The surface this binder covers is a patch of helices and connecting loops on a DUF2487 domain-containing protein from Thermoactinomyces, where aromatic and aliphatic side chains lie among charged ones. The 90-residue minibinder meets it with its second and third helices. All structures and binding effects here are computed, not measured, and may be mistaken.

Target sequence: MRLDQINQDGWKEVAAFVDTLCLPVASVRIKEKDLDIKNGKMVRYFAEELEKTLTGRLLLLPSISYTGQNPEVFKSYFHEIIKDIRQSGFNYFVIVYDGRLKALVEESYGENEQNLLFHAMELSPEATQSEMEEETRKLYEKVLELWQHQS

Starting binder: MSEEKKEVVKAIRQIRRFLRENGLDVKKLKIDLENPTPESVQEYIENLFKQYGKVDSEEFIKQVRKAVYRLYRALLRFREQERKEEEEEQ

Predicted starting complex, target first:
């Protein structure tokens, strides 16, 4: 299910089974009218494919798109967002994020957090269809493993 | 029938058995097990959750998730095999 497409009556019918939040962190940048959007599109693509494939158990949130260039501000913001969504009543949290943020994310969450999965999107914008499908499969398998350990 | 389709059918039959053991009517959840598609299997999962989403039992909900877990794994392989066959036909 996708949060920006949900209606309340449809949500109440399935809410008990939807226990996983997926947050995409797309990292769009604009400098001197140069649009750095390819990595962000890849992040959104894989988060959307994850939701389609794991239909019925996962709620896809709107992406965080503009992350800025100050690492300390980003880390504080990211910690606040993760803290907030962990209080939502959902059991599992999947963060699909721009691989350029990997060092910052790993500094913030260097230790394993229970029921929290980070997946860095490091695939080239020139990736083949086969490479994109393999990455989708990797993400899918990680989520299945997350669910297996918390039955 | 391919091995991927057989695994999907097996997983759905296990879900049906679980539902019957809990006294639930499996006939409300329709799917063509002779000719399944990735889309019909996805619809089956969605309808399953919709049918039983109002049951007020955390243990039942947990058990349904466990039963569906094997189907998610089989569906992944089934989607991959269907894509591969489409590519070979082109």
């Amino acid at each position: 299910m996708r949060l920006d497409q949900i209606n309340q009556d449809g949500w109440k019918e399935v809410a008990a089974f939807v226990d996983t939040l997926c947050l995409p962190v797309a990292s769009v940048r604009i400098k001197e009218k140069d649009l750095d959007i390819k990595n962000g599109k890849m992040v959104r693509y894989f988060a959307e494919e994850l939701e389609k494939t794991l239909t019925g158990r996962l709620l896809l949130l709107p992406s965080i798109s503009y992350t800025g260039q100050n690492p300390e501000v980003f880390k504080s913001y990211f910690h606040e967002i993760i803290k907030d969504i962990r209080q939502s009543g959902f059991n599992y949290f999947v963060i699909v994020y721009d691989g350029r943020l990997k060092a910052l994310v790993e500094e913030s969450y260097g230790e394993n957090e229970q029921n929290l999965l980070f997946h860095a999107m490091e695939l080239s914008p020139e990736a083949t269809q086969s490479e994109m499908e393999e990455e989708t499969r990797k993400l899918y398998e990680k989520v299945l493993e997350l669910w297996q350990h918390q039955s | 029938m391919s091995e991927e389709k057989k695994e999907v059918v097996k997983a759905i039959r296990q879900i049906r058995r679980f539902l019957r053991e809990n006294g639930l009517d499996v006939k409300k959840l329709k799917i063509d097990l002779e000719n399944p598609t990735p889309e019909s299997v996805q619809e089956y999962i969605e309808n399953l959750f919709k049918q039983y989403g109002k049951v007020d039992s955390e243990e039942f909900i947990k058990q349904v998730r466990k039963a569906v877990y094997r189907l998610y794994r089989a569906l992944l392989r089934f989607r991959e095999q269907e894509r591969k066959e489409e590519e070979e036909e082109q």

The first step, Y to F at position 52 in binder helix 2, is predicted to strengthen binding. Either ring rests against target F17, so the hydroxyl seems dispensable, and binder I45 and Y69 gain contacts with target T55 and W147, respectively. The substitution is kept.

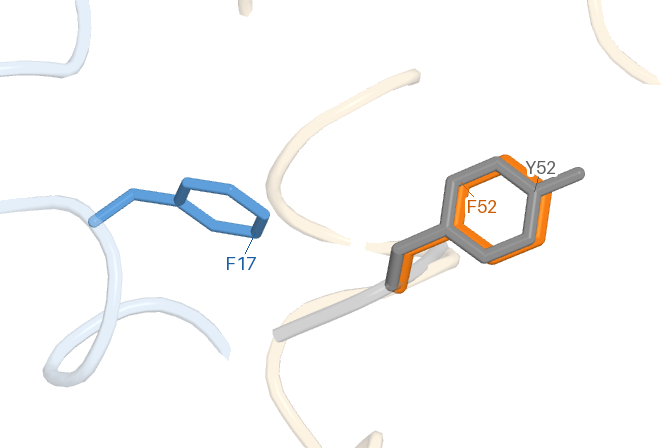
Y to F at position 52 beside target F17, with the old side chain gray, the new one orange and the target's residues blue. Dashes in these pictures mark polar contacts in a single prediction; some don't hold up in repeat predictions, and the text doesn't count them.

With R to W at position 65, in helix 3, the binder is expected to bind far less readily than the best design so far. The arginine forms a salt bridge with target D19, hydrogen-bonds to the A16 backbone and lies against F17 and R57. The variant cannot be placed reliably on the target, so lost charge and added bulk are only plausible causes.

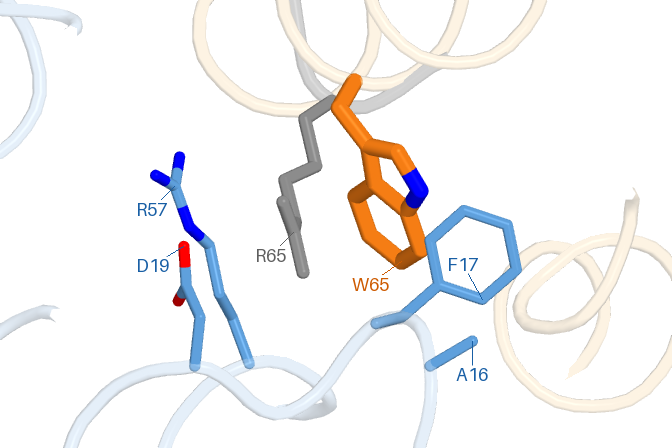
R to W at position 65, laid onto the earlier pose, with target A16, F17, D19 and R57.

When L to W at position 76 is introduced in helix 3, the modelled complex is much weaker. Leucine nestles among target L54, Y140 and L144. Tryptophan keeps Y140 but trades the two leucines for T136 and R137, which suggests that it is too large for the hydrophobic spot.

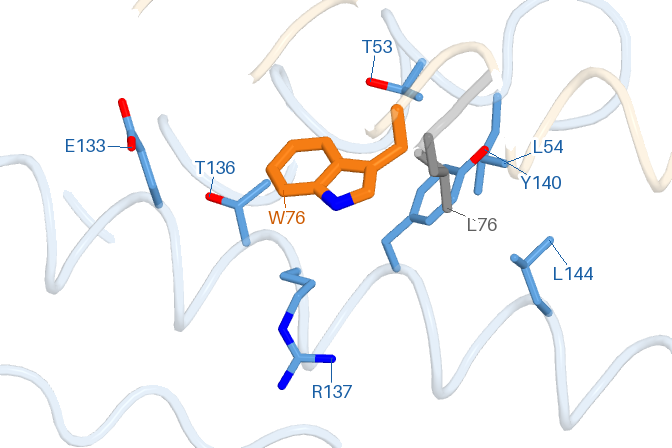
L to W at position 76, with target L54, T136, R137, Y140 and L144.

In the variant with I to T at position 61, in helix 3, the binder's predicted hold is much weaker. Isoleucine covers target A16 and F17, whereas the smaller, more polar threonine reaches only F17, probably burying less hydrophobic surface. Binder K54 also loses touch with target E13.

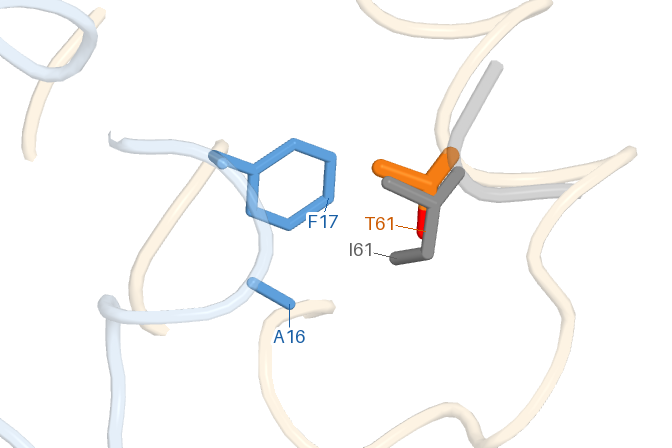
I to T at position 61, with target A16 and F17.

E to R at position 87, near the end of helix 3, weakens computed binding. On paper it looks attractive, since a like-charge pairing with target E133 becomes a salt bridge and binder R83 gains another with target E49. Binder Y69 does come away from target W147, but the contacts do not clearly explain the result.

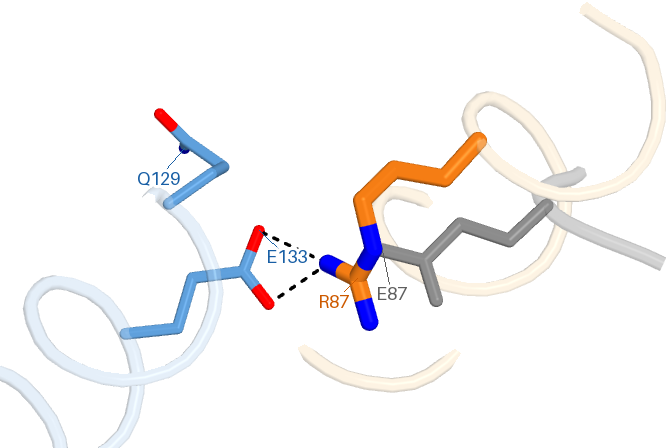
E to R at position 87, with target Q129 and E133.

Given R to S at position 65, the binder is predicted to engage the target far less readily, and no dependable bound arrangement emerges. Serine is presumably too short to replace arginine's contacts with target F17 and R57, and it offers D19 no charge.

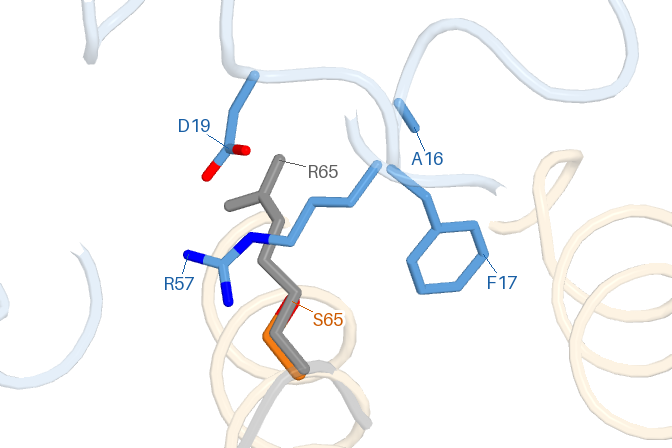
R to S at position 65, laid onto the earlier pose, with target A16, F17, D19 and R57.

When Y to Q at position 72 goes into helix 3, the computed complex is far weaker. The tyrosine fits against target L54, R57 and W147 and hydrogen-bonds to the T55 backbone. Glutamine only grazes this site, and the hydrogen bond from binder E46 to target T55 disappears too, so the ring probably steadies the surrounding interface.

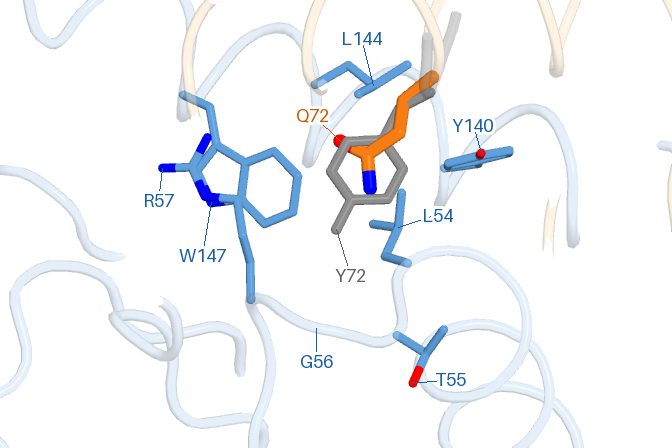
Y to Q at position 72, with target L54, T55, R57, L144 and W147.

With E to S at position 87, the binder's modelled hold is weaker. Serine removes the negative charge near target E133 but makes no lasting contact of its own, and binder Y69 again leaves target W147. Relieving that apparent repulsion does not seem to be enough.

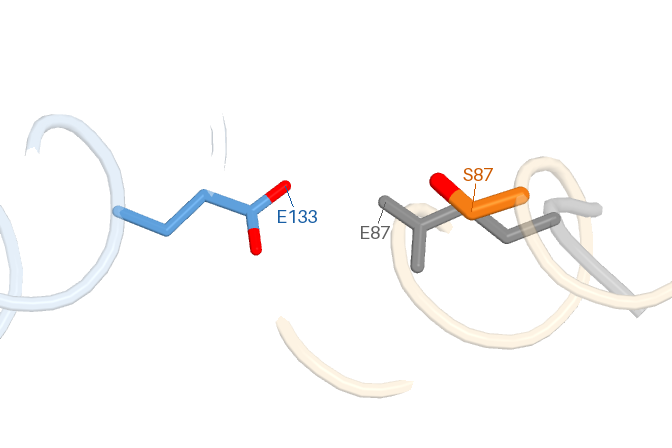
E to S at position 87, with target E133.

R to Q at position 65 is predicted to weaken binding. Glutamine still lies against target F17 and R57, and hydrogen-bonds to the backbone of F17 in place of A16. The salt bridge to target D19 is gone, however, which points to charge as the missing ingredient.

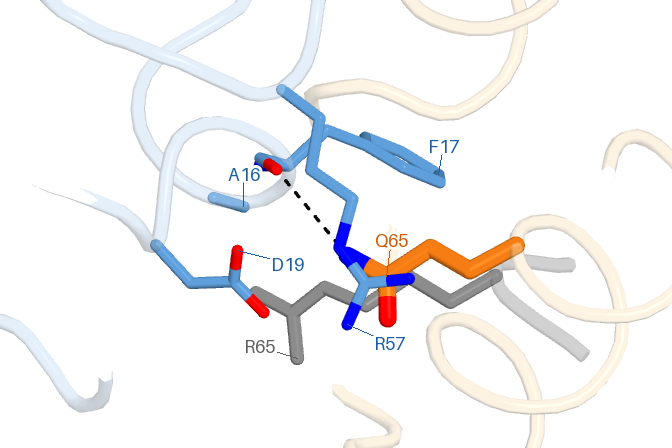
R to Q at position 65, with target A16, F17, D19 and R57.

Carrying L to N at position 76, the binder is expected to bind less readily. Asparagine keeps contact with target Y140 and adds a hydrogen bond to E141, but gives up L54 and L144. The polar bond apparently does not repay the lost hydrophobic packing.

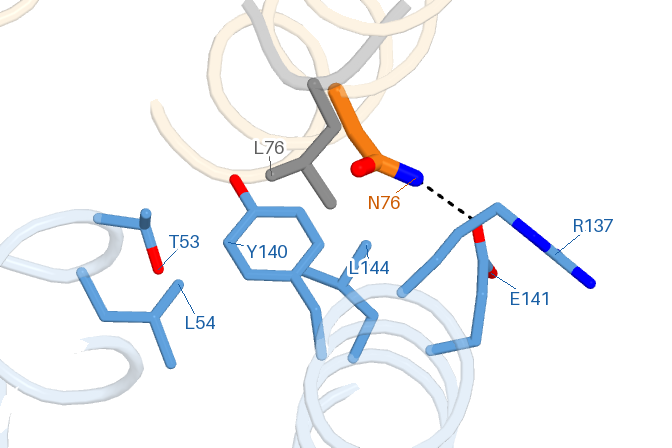
L to N at position 76, with target L54, Y140, E141 and L144.

When L to F at position 76 is introduced, the predicted complex is about as tight as before. The ring leaves target L54 and L144 for T53, T136 and R137 while staying on Y140. Tryptophan shifts similarly and fares far worse, so the smaller ring may simply be easier to accommodate. The best design so far retains leucine.

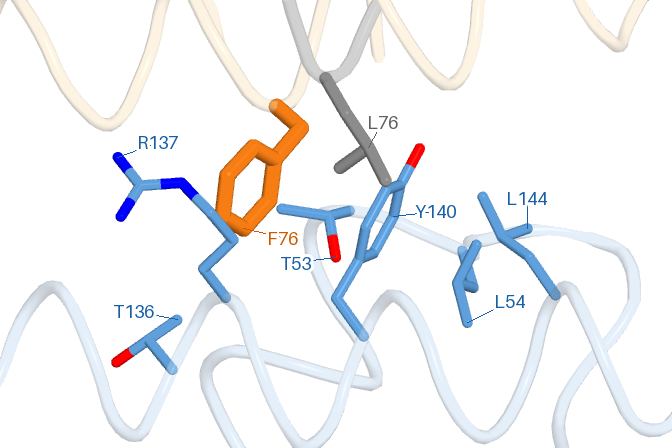
L to F at position 76, with target T53, L54, T136, R137, Y140 and L144.

In the variant with Q to M at position 42, in helix 2, the computed hold is weaker. Methionine touches target T53 and T55 but cannot reproduce glutamine's hydrogen bond to the K52 backbone. That loss may be responsible, along with binder F52 slipping off target F17.

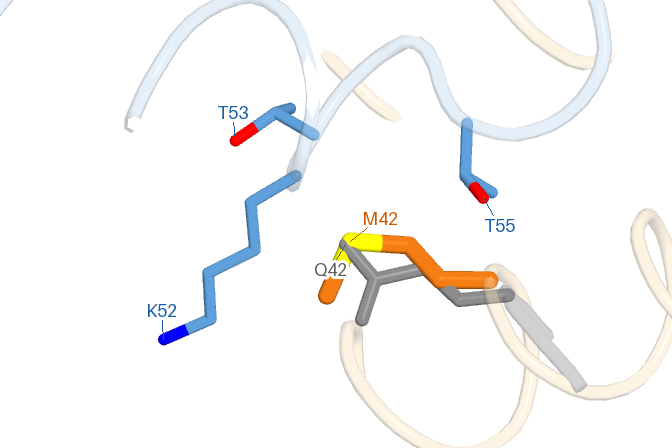
Q to M at position 42, with target K52, T53 and T55.

I to K at position 61 weakens predicted binding. Like threonine, lysine keeps target F17 and loses A16, and here binder Y69 also loses its hydrogen bond to the target L144 backbone. Both steps suggest that this position needs a hydrophobic side chain broad enough to cover target A16 and F17.

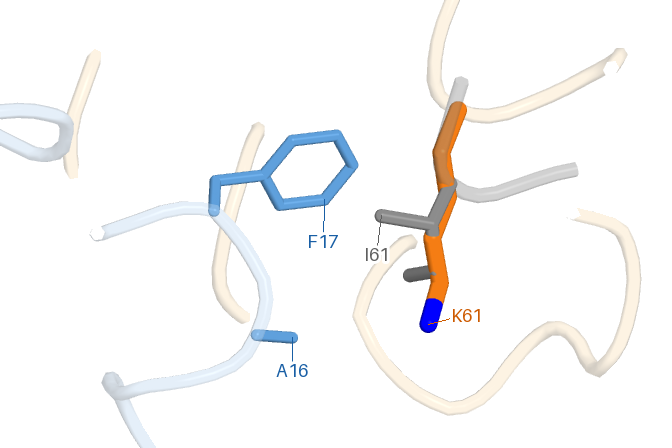
I to K at position 61, with target A16 and F17.

With R to K at position 65, the binder is expected to bind more readily. Lysine gives up the hydrogen bond to target A16 but preserves the D19 salt bridge and the contacts with F17 and R57. Farther along, binder E80 gains a salt bridge with target R137. A more compact positive group may sit more comfortably beside target R57. This substitution is carried forward with F52.

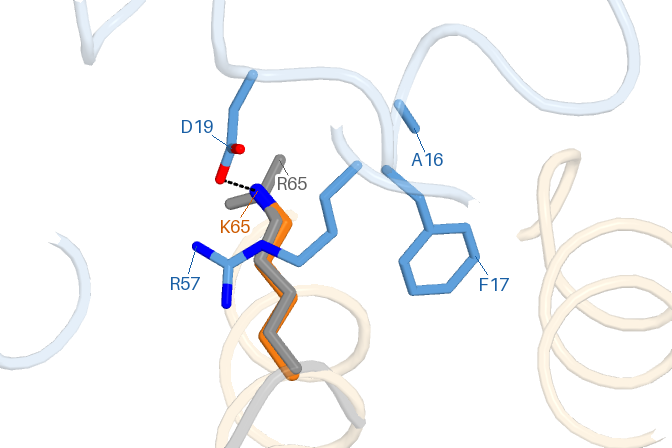
R to K at position 65, with target A16, F17, D19 and R57.

When R to F at position 83 is added in helix 3, the modelled complex is tighter. Arginine touches only target E133, while the ring spreads across Q129, S130 and E133, probably against their nonpolar portions. Binder R79 now forms a salt bridge with target E133, and binder E87 exchanges its closeness to that glutamate for a hydrogen bond to target S130. The substitution is kept.

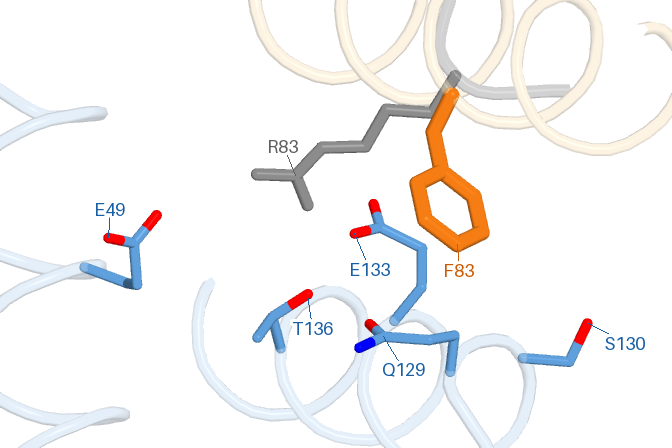
R to F at position 83, with target E49, Q129, S130 and E133.

The best design overall combines Y to F at position 52, R to K at position 65 and R to F at position 83. It is predicted to bind far better than the starting design, with a confidently modelled interface.

Final binder: MSEEKKEVVKAIRQIRRFLRENGLDVKKLKIDLENPTPESVQEYIENLFKQFGKVDSEEFIKQVKKAVYRLYRALLRFREQEFKEEEEEQ

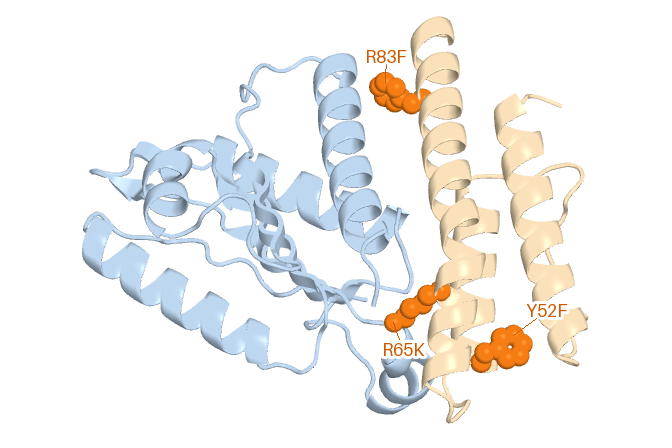
The final complex, with the target pale blue, the binder pale orange and the substituted side chains as orange spheres.

For this target, the predictions favor a hydrophobic center with well-placed polar contacts around it. Binder F49, F52, I61 and V64 gather around target F17, with isoleucine preferred over threonine or lysine at 61. Binder position 72 favors tyrosine, which supplies both a ring and a hydrogen bond, and position 76 takes leucine or phenylalanine. Around these, the binder does best with glutamine at 42 to reach the target backbone, a positive charge at 65 (preferably lysine) for target D19, and phenylalanine at 83.

The predictions argue against neutral residues at binder position 65, glutamine at 72, and very bulky or small polar side chains at 76. They also caution against changing binder E87 just because it sits near a like charge, since neither arginine nor serine helps there.